The target is a DUF6725 family protein from Bifidobacterium, possibly just one domain of it.

Target sequence: MPIPREIPTGARIVARVCEGVDPSDHRMKFRDYVGHVRSWDGHTLEMTRDATANGSRPEQRVTIDVDSIVTIKPVPERPSSRP

Starting antibody Fv, numbered sequentially along each chain: VH: DVQLQESGPSLVKPSQTLSLTCSVTGDGRTSRFWSWIRKFPGNRLEYMGYVNKDDEPVYNPSLKSRISITRDTSKNQYYLDLNSVTTEDTATYYCANGLLGYWGQGTLVTVSA VL: DIVLTQSPATLSVTPGNSVSLSCRASQSVIDLLHWYQQKSHESPRLLIKAADNRESGIPSRFSGSGSGTDFTLSINSVETEDFGMYFCQQSALFPLTFGGGTKLEIK

Predicted starting complex, target first:
């Protein structure tokens, strides 16, 4: 599924982001950001990253450059959709 | 909506430094990965390295002592310097952005006495 | 370095027929395997990202599959504009590496 040119505000997504080379083992580092889109301007994805289900990490506002995004996929809302 | 264009000499003598410029227009100016790739005669592609948005480079170990990748954000350009070239560095050189989704048209560099 | 072995080296096909191109990695790249097309006198064009994610603007006759070490690019009903070189590339381990390519040519 290609990276969309338009992503609706409020959509729940997972964005897989390349974070570059880990200097210790030379593996490429990736991170999944699951949450709700706040804005998309063609260069920068702003989203509210979901809190963890166990509460160990709260919601976070994150800003992601498009050219570091490997994939974006829609995801269902959680059964109890508010963290 | 990203355009990349390589420029530089097409002929370099052995032992000299190969220096290339990539000019970036459009949406790629905020890219996290500013890469150089080369394609040898016989269709072998080699990833040379990148510089990130914080000007921190990462180089293919096969080139580490010879390669430098730098950028000038005021000009929307980034650069490849490859020292001490030999005829085995003859290749088509590409700049690329966006996890290798955006490529320049390529420039052939011949290393010959 | 992770070595990517593409087979066959050359694939001759009559337009309208379907083909599959193979890429084998020397160690697992999970799903971090990407496919490119390069026609004569052009730069590489990204077709498929992360094994099976077709890039925007790429015709639906192109599809990717596989994980771990074995990957396939499929082209259903090859068209005349599809002839050229196809490369796989992995992004699991630095340095990033490419396969040796498969040439798709008219039979």
């Amino acid at each position: 599924m290609p990276i969309p040119r338009e992503i609706p505000t409020g959509a729940r997504i997972v964005a897989r982001v390349c974070e570059g080379v880990d200097p210790s083992d030379h593996r490429m580092k990736f991170r999944d950001y699951v949450g709700h889109v706040r804005s998309w301007d063609g260069h920068t994805l702003e989203m509210t990253r979901d809190a963890t289900a166990n509460g160990s990490r709260p919601e976070q506002r994150v800003t992601i450059d498009v050219d570091s995004i490997v994939t974006i996929k829609p995801v269902p809302e959680r059964p109890s959709s508010r963290p | 909506d990203v355009q990349l264009q390589e420029s530089g000499p097409s002929l370099v003598k052995p032992s000299q430094t190969l220096s290339l410029t990539c000019s970036v227009t459009g949406d790629g100016r905020t890219s996290r990965f500013w890469s150089w790739i080369r394609k040898f005669p016989g269709n072998r592609l080699e990833y040379m390295g990148y510089v990130n948005k914080d000007d921190e480079p990462v180089y293919n170990p096969s080139l580490k002592s010879r390669i430098s990748i730098t950028r000038d954000t005021s000009k929307n350009q980034y650069y490849l310097d490859l020292n001490s070239v030999t005829t085995e560095d003859t290749a088509t050189y590409y700049c690329a952005n966006g996890l290798l989704g955006y490529w320049g048209q390529g420039t052939l560099v011949t290393v010959s006495a | 370095d992770i070595v990517l072995t593409q087979s066959p080296a050359t694939l001759s096909v009559t337009p309208g027929n379907s083909v599959s191109l193979s890429c084998r990695a020397s160690q697992s790249v999970i799903d971090l395997l990407h496919w490119y097309q390069q026609k004569s006198h052009e730069s590489p064009r990204l077709l498929i990202k992360a094994a099976d994610n077709r890039e925007s603007g790429i015709p639906s006759r192109f599809s990717g599959s596989g994980s771990g070490t074995d990957f396939t690019l499929s082209i259903n009903s090859v068209e005349t504009e599809d002839f050229g070189m196809y490369f796989c590339q992995q992004s699991a381990l630095f340095p990033l590496t490419f396969g040796g390519g498969t040439k798709l040519e008219i039979k």

All structures and binding effects here come from computation, not from measurement.

Round 1. Under heavy-chain p.Asp27Glu and light-chain p.Ser56Gln/p.Ser91Tyr, predicted binding is better. Light-chain Gln56 in CDR-L2 packs against target Arg5, whereas the shorter serine only grazed target Pro2. Heavy-chain Glu27 still rests on target His43 but loses the aspartate's hydrogen bonds to it, and light-chain Tyr91, like the serine, just brushes target Met28 and Phe30. Glutamine's extra reach may help, though no mutation can be credited separately. All three carry forward as the reference.

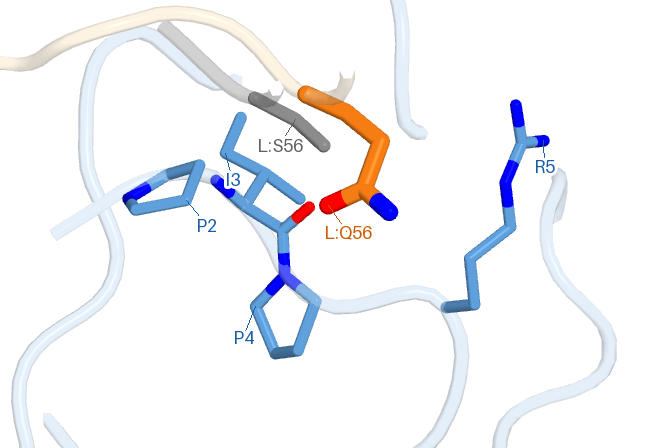
Light-chain p.Ser56Gln beside target Pro2 to Arg5, with the old side chain gray, the new one orange and target residues blue. Dashes in these pictures mark polar contacts in a single prediction; only those that persist from model to model count as bonds in the text.

Round 2. With light-chain p.Asp31Tyr in place, predicted binding rises. This CDR-L1 position trades a salt bridge with target Arg16 for a hydrogen bond to the same residue, while heavy-chain Arg32 gains contacts with target Asp65. Arg16 evidently doesn't need a charged partner, perhaps because tyrosine offers a polar tip that costs less to remove from water. Tyr31 joins the reference.

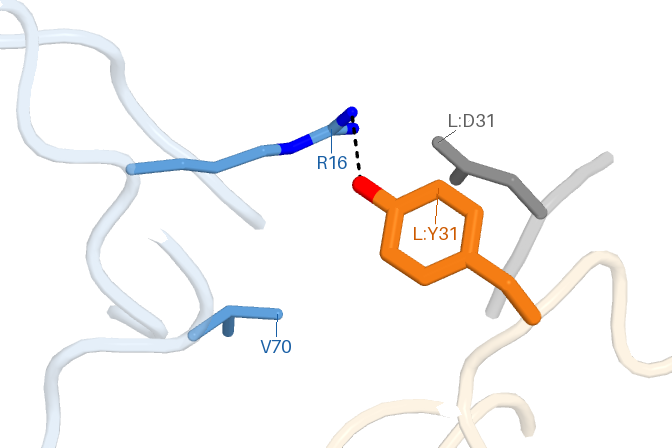
Light-chain p.Asp31Tyr with target Arg16 and Val70.

Round 3. Heavy-chain p.Pro57Ala is expected to make the antibody bind much as before. Neither residue at this CDR-H2 position holds a contact with the target. Heavy-chain Arg32 loses its salt bridge and other contacts with target Asp65 at no apparent cost, which suggests that pairing is dispensable. The reference keeps proline.

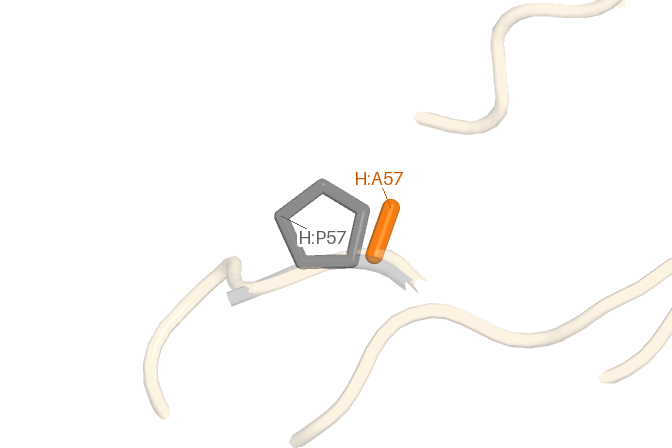
Heavy-chain p.Pro57Ala, with no target residue near enough to draw.

Round 4. Under heavy-chain p.Glu27Pro/p.Ser31Gly and light-chain p.Phe94Tyr, modelled binding is worse. Heavy-chain Pro27 stays against target His43, but Gly31 lacks the hydroxyl that bonded to target Asp67 and makes a backbone hydrogen bond to target Asp65 instead. In CDR-L3, Tyr94 keeps its backbone bond to target His26 and its contact with Val21, but packs on His26 in place of Met28. Losing either the serine bond or the greasy methionine contact could explain the drop. None of these is kept.

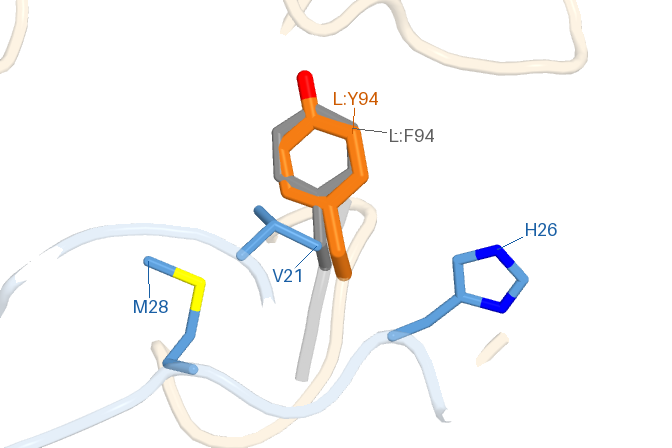
Light-chain p.Phe94Tyr among target Val21, His26 and Met28.

Round 5. With heavy-chain p.Glu27Asn and light-chain p.Asn53Tyr/p.Tyr91Asp in place, predicted binding falls. Heavy-chain Asn27 removes a negative charge near target Asp41 and hydrogen bonds to His43, which looks helpful. However, light-chain Tyr53 gives up packing on target Met1 and only skims Ile3. Light-chain Tyr91, which in the current reference lies against target Phe30 and Val70, becomes an aspartate that hardly reaches the surface. Replacing a ring with a charge beside those nonpolar residues is a plausible cause. The reference stands.

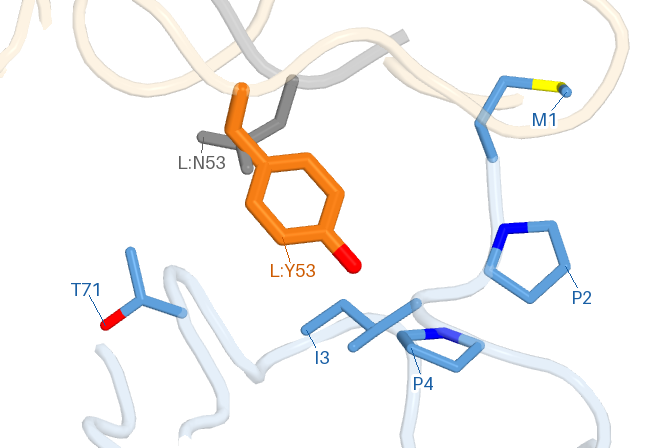
Light-chain p.Asn53Tyr near target Met1 to Pro4 and Thr71.

Round 6. Heavy-chain p.Tyr50His is predicted to weaken binding. Tyr50 in CDR-H2 both packs against target Val21 and hydrogen bonds to its backbone. Histidine makes only glancing contact and no such bond, presumably because it is too short to put a polar atom where the hydroxyl sat. Tyrosine stays.

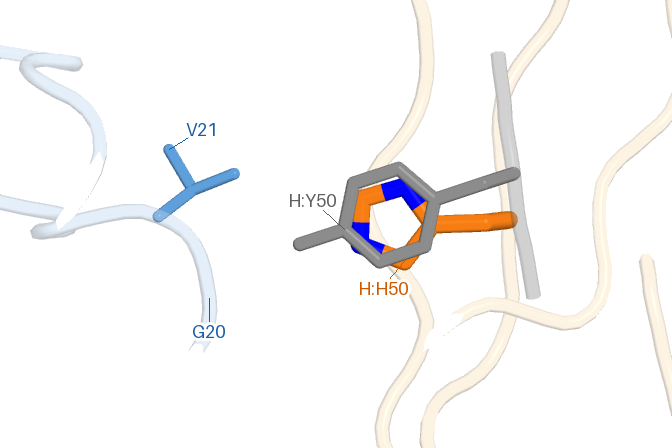
Heavy-chain p.Tyr50His next to target Gly20 and Val21.

Round 7. Under heavy-chain p.Arg32Gln and light-chain p.Asn53Pro/p.Leu96Ile, computed binding is worse. Heavy-chain Arg32 in CDR-H1 lay across target Val17, Asp65 and Ser68, with a salt bridge and hydrogen bonds, whereas the shorter, neutral glutamine merely grazes Ser68. Light-chain Pro53 preserves the contact with target Met1, but Ile96 loses leucine's hold on target Met28, perhaps because it branches closer to the backbone. Either loss could matter, and all three mutations are dropped.

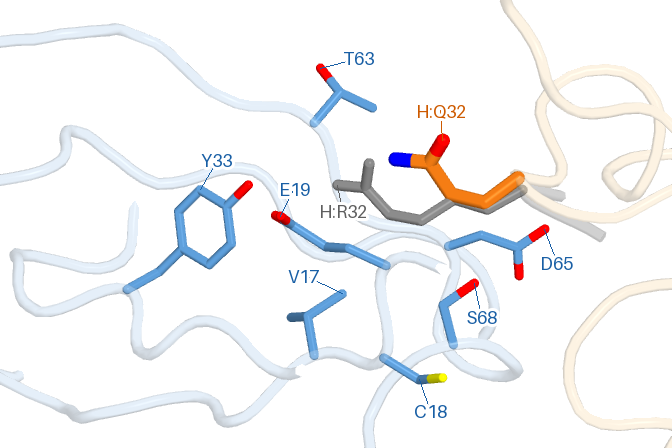
Heavy-chain p.Arg32Gln with nearby target residues, including Val17, Asp65 and Ser68.

Round 8. With heavy-chain p.Asn97Tyr in place, predicted binding stays about level. Asparagine at this CDR-H3 position brushes target Asp67, and the much larger tyrosine only adds a similar touch on Asp65. Heavy-chain Arg32 meanwhile trades contacts with target Asp65 for packing on Glu19. There seems to be room for a ring but little for it to grip, and the reference is unchanged.

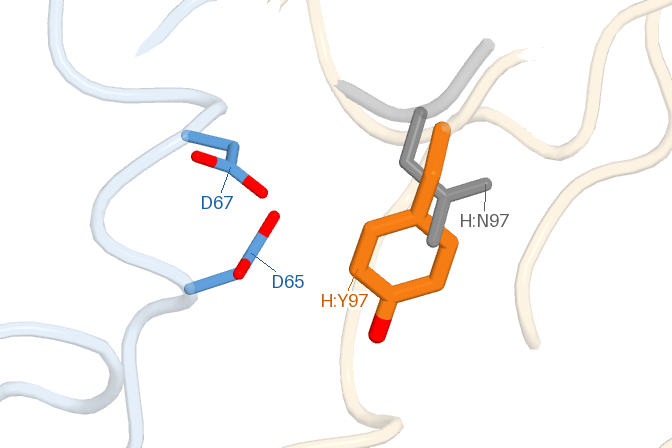
Heavy-chain p.Asn97Tyr near target Asp65 and Asp67.

Round 9. Heavy-chain p.Ser31Arg and light-chain p.Tyr31Phe/p.Phe94Ser are expected to make the antibody bind worse. Heavy-chain Arg31 loses the hydrogen bond to target Asp67 and forms no salt bridge, despite the acids nearby. Light-chain Phe31 packs on target Val70 but has no hydroxyl for Arg16. Light-chain Ser94 keeps the backbone bond to target His26 and loses the packing on Met28. The whole antibody also shifts on the target, making blame hard to assign. Nothing carries forward.

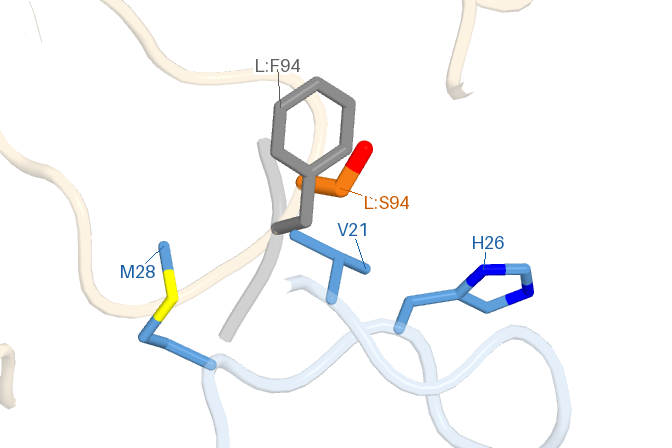
Light-chain p.Phe94Ser with target Val21, His26 and Met28.

Round 10. Under light-chain p.Arg54Lys, predicted binding is essentially unaffected. Both side chains are long and positive, and both make only marginal contact with target Pro2 from CDR-L2. A conservative swap at the rim probably has little to disturb. The reference retains arginine.

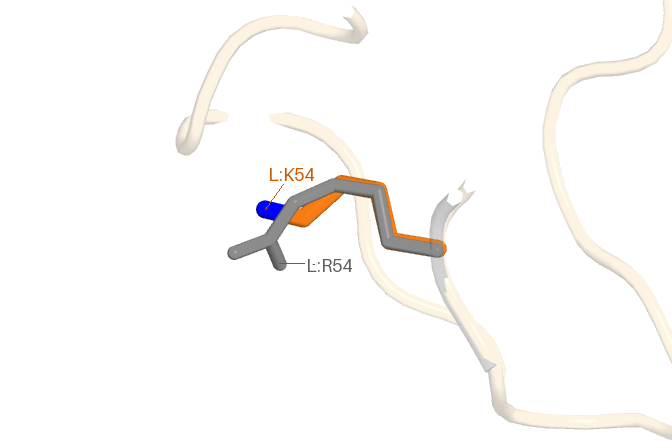
Light-chain p.Arg54Lys, with no target residue close enough to appear.

Round 11. With heavy-chain p.Tyr102Arg and light-chain p.Leu32Asp/p.Asn53His in place, modelled binding falls. Heavy-chain Tyr102 in CDR-H3 hydrogen bonded to target His43 and packed against both it and Asp67, while arginine scarcely reaches Asp67. Light-chain Asp32 still meets target Phe30, but a carboxylate is usually a poorer partner for that ring than leucine. Light-chain His53 contacts target Thr71 rather than Met1. The first two changes look the likelier liabilities, and the set is discarded.

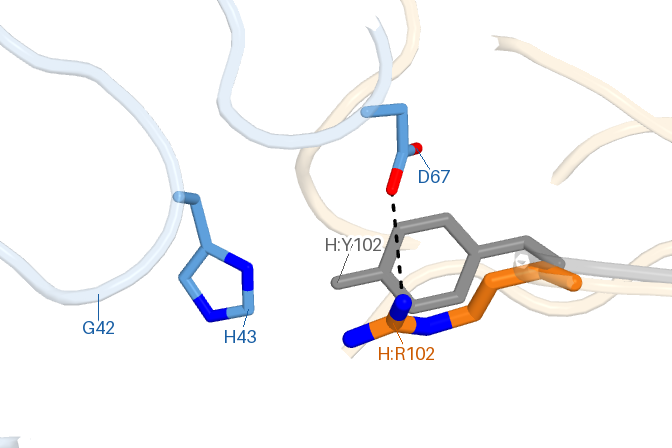
Heavy-chain p.Tyr102Arg beside target Gly42, His43 and Asp67.

Round 12. Heavy-chain p.Phe33Ile/p.Val58Ile/p.Gly98Leu is predicted to make binding far worse. Phe33 in CDR-H1 covered target Cys18, Glu19 and Gly20, a stretch of strand where the glycine leaves room for a flat ring. Ile33 leaves that patch and only grazes target Asp67 and Ser68. Heavy-chain Ile58 loses target Val21, and Leu98 makes no lasting contact where glycine skimmed Asp67. The antibody moves, and heavy-chain Ser31 loses its bond to target Asp67. Removing the ring, crowding CDR-H3, or both may be responsible. The reference holds.

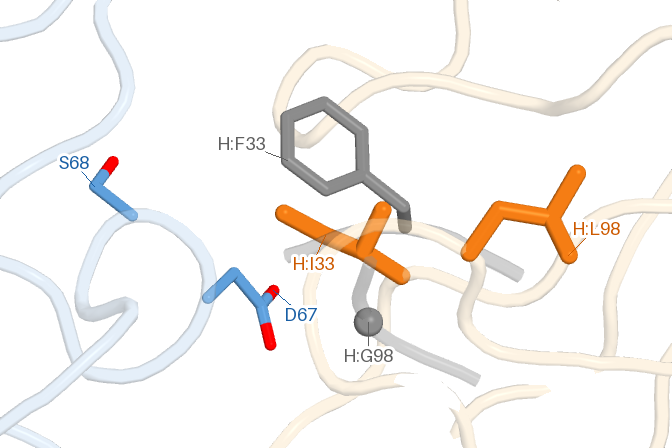
Heavy-chain p.Phe33Ile/p.Gly98Leu near target Asp67 and Ser68, with the old binder laid onto the new pose.

Round 13. Under heavy-chain p.Arg32Phe/p.Phe33Asn and light-chain p.Lys49Phe, predicted binding is worse. Heavy-chain Phe32 packs on target Cys18, Asp67 and Ser68 but loses arginine's polar contacts, and Asn33 has no stable contact at all. In the light-chain framework, Lys49 packed on target Ile3 and bonded to the backbone of Ile69, whereas phenylalanine just rests on Pro2. Moving the heavy-chain ring one position along apparently doesn't make up for these combined losses. None is adopted.

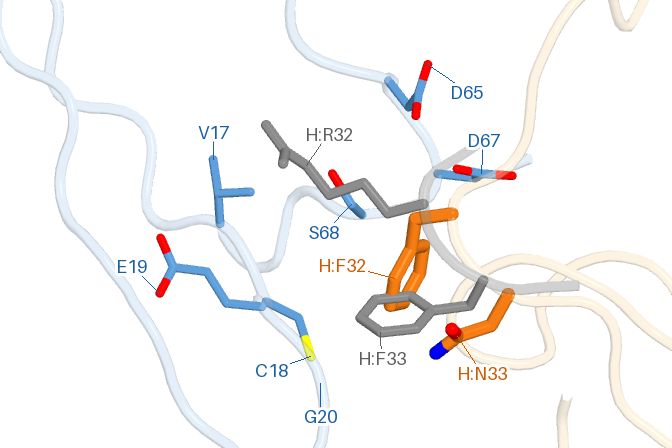
Heavy-chain p.Arg32Phe/p.Phe33Asn with target Val17 to Gly20, Asp65, Asp67 and Ser68.

Round 14. With heavy-chain p.Val58Ala/p.Asn97Ser and light-chain p.Ala50Ile in place, predicted binding rises. The direct changes are modest. Heavy-chain Ala58 loosens its contact with target Val21, and Ser97 brushes Asp67 as asparagine did. Light-chain Ile50 in CDR-L2 lightly touches target Met1, Val70 and Thr71, where alanine reached only Val70. Elsewhere, heavy-chain Lys53 gains a salt bridge to target Asp65 as Arg32 loses its own and packs on target Glu19. Broader nonpolar coverage or the new charge pairing might help, but the contacts don't settle it. All three enter the reference.

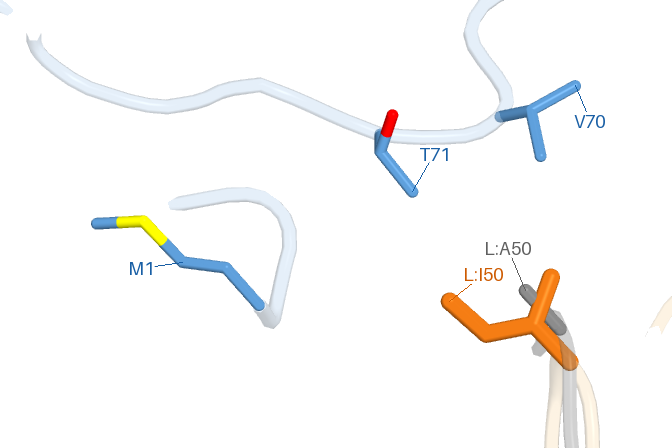
Light-chain p.Ala50Ile beside target Met1, Val70 and Thr71.

Round 15. Light-chain p.Asn53Asp is expected to leave binding about the same. Aspartate keeps asparagine's packing on target Pro2 and adds packing and a hydrogen bond to the backbone of Met1. Chain ends are often mobile and wet, which may be why the extra contacts buy so little. Asparagine remains in the reference.

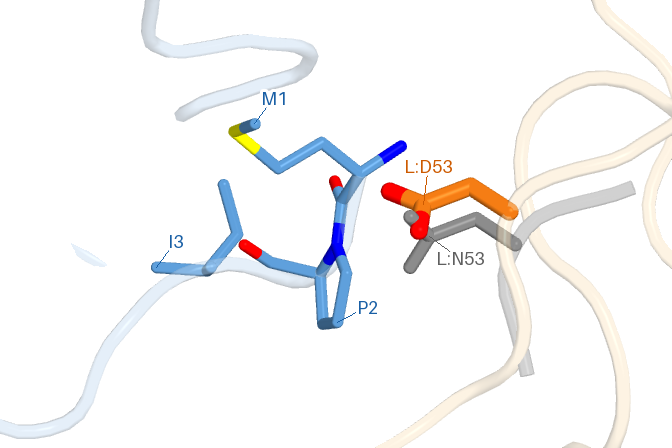
Light-chain p.Asn53Asp next to target Met1, Pro2 and Ile3.

Round 16. Under light-chain p.Leu32Tyr/p.Phe94Leu/p.Leu96Val, computed binding is worse. Tyr32 keeps target Phe30 and adds Val70. Leu94 retains target Val21 and the backbone bond to His26, but both it and the shorter Val96 lose their packing on Met28. Together with rounds 4, 7 and 9, this suggests that covering the methionine matters, and that being hydrophobic isn't enough without the reach and shape. The reference stays as it is.

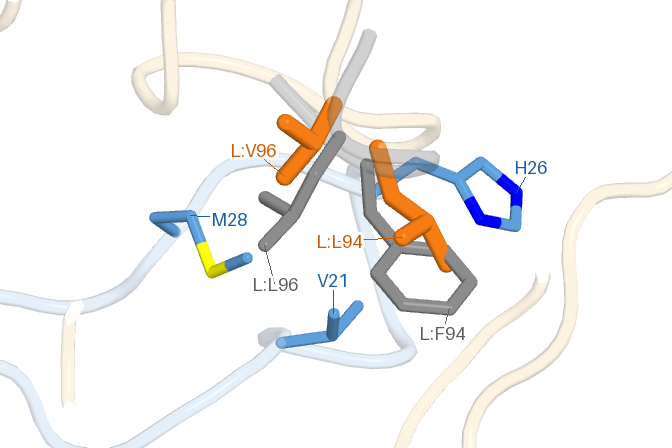
Light-chain p.Phe94Leu/p.Leu96Val around target Val21, His26 and Met28.

Round 17. With heavy-chain p.Phe33Tyr/p.Ala58Asn/p.Gly98Asp in place, predicted binding falls sharply. No reliable binding arrangement emerges, so the new contacts are unknown. Judging from the reference, Tyr33 would add a hydroxyl where the ring meets target Cys18 to Gly20, Asn58 would put a polar group by Val21, and Asp98 would bring bulk and like charge toward Asp67. Both large drops alter heavy-chain Phe33 and Gly98 along with position 58, so their effects can't be separated. These mutations are set aside.

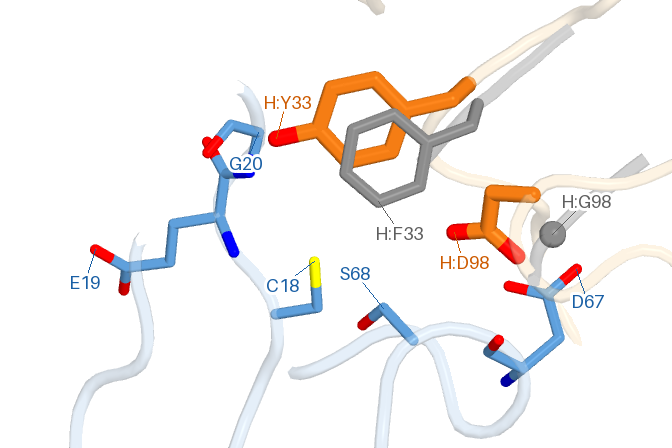
Heavy-chain p.Phe33Tyr/p.Gly98Asp laid onto the earlier design's pose, with target Cys18 to Gly20, Asp67 and Ser68.

Round 18. Heavy-chain p.Tyr50Met is predicted to make the antibody bind worse. Methionine packs on target Val21 but cannot replace tyrosine's hydrogen bond to its backbone, and the salt bridge between heavy-chain Lys53 and target Asp65 also disappears. Histidine and methionine both lose the Val21 bond as single mutations, which points to the value of a well-placed hydroxyl. Tyrosine is retained.

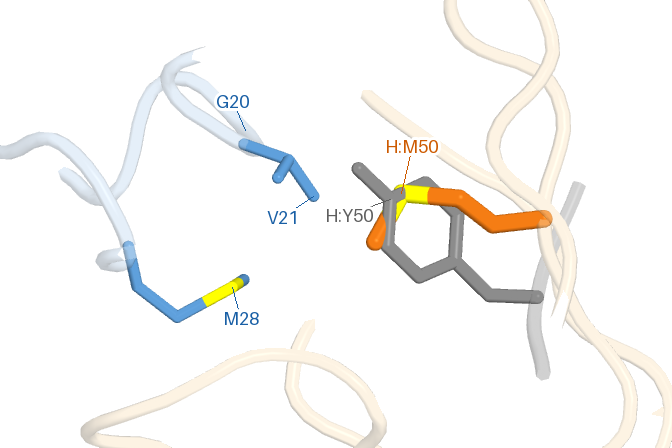
Heavy-chain p.Tyr50Met with target Gly20, Val21 and Met28.

The best design overall is the reference from round 14, carrying heavy-chain p.Asp27Glu/p.Val58Ala/p.Asn97Ser and light-chain p.Asp31Tyr/p.Ala50Ile/p.Ser56Gln/p.Ser91Tyr. It is predicted to bind far better than the starting antibody, with moderate confidence in the modelled interface.

Final sequence: VH: DVQLQESGPSLVKPSQTLSLTCSVTGEGRTSRFWSWIRKFPGNRLEYMGYVNKDDEPAYNPSLKSRISITRDTSKNQYYLDLNSVTTEDTATYYCASGLLGYWGQGTLVTVSA VL: DIVLTQSPATLSVTPGNSVSLSCRASQSVIYLLHWYQQKSHESPRLLIKIADNREQGIPSRFSGSGSGTDFTLSINSVETEDFGMYFCQQYALFPLTFGGGTKLEIK

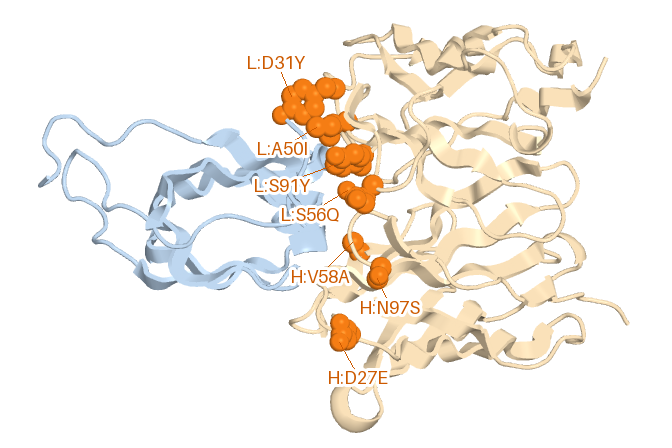
The whole final complex, with the target pale blue, the binder pale orange and side chains that differ from the start as orange spheres.

For this target, the predictions favor close nonpolar packing supported by a few well-placed hydroxyls. Heavy-chain Phe33 supplies a flat ring over target Cys18 to Gly20, with heavy-chain Leu99 against Cys18 and Ser68. Light-chain Phe94 and Leu96 cover target Met28, while light-chain Leu32 and Tyr91 meet Phe30. CDR-L3 also pairs its backbone with target His26 and Met28. The favored hydroxyls are heavy-chain Tyr50 for the target Val21 backbone, light-chain Tyr31 for target Arg16 and, less certainly, heavy-chain Ser31 for target Asp67. A long basic side chain appears useful near target Glu19 and Asp65, where heavy-chain Arg32 and Lys53 sit, though no particular salt bridge looks essential.

The predictions argue against replacing heavy-chain Tyr50, Phe33 or Gly98, uncovering target Met28, or putting acids against target Phe30. Of these, only the Tyr50 warning rests on single mutations. Heavy-chain positions 57 and 97 and light-chain positions 53 and 54 tolerate the single swaps tried, but show no predicted gain from them.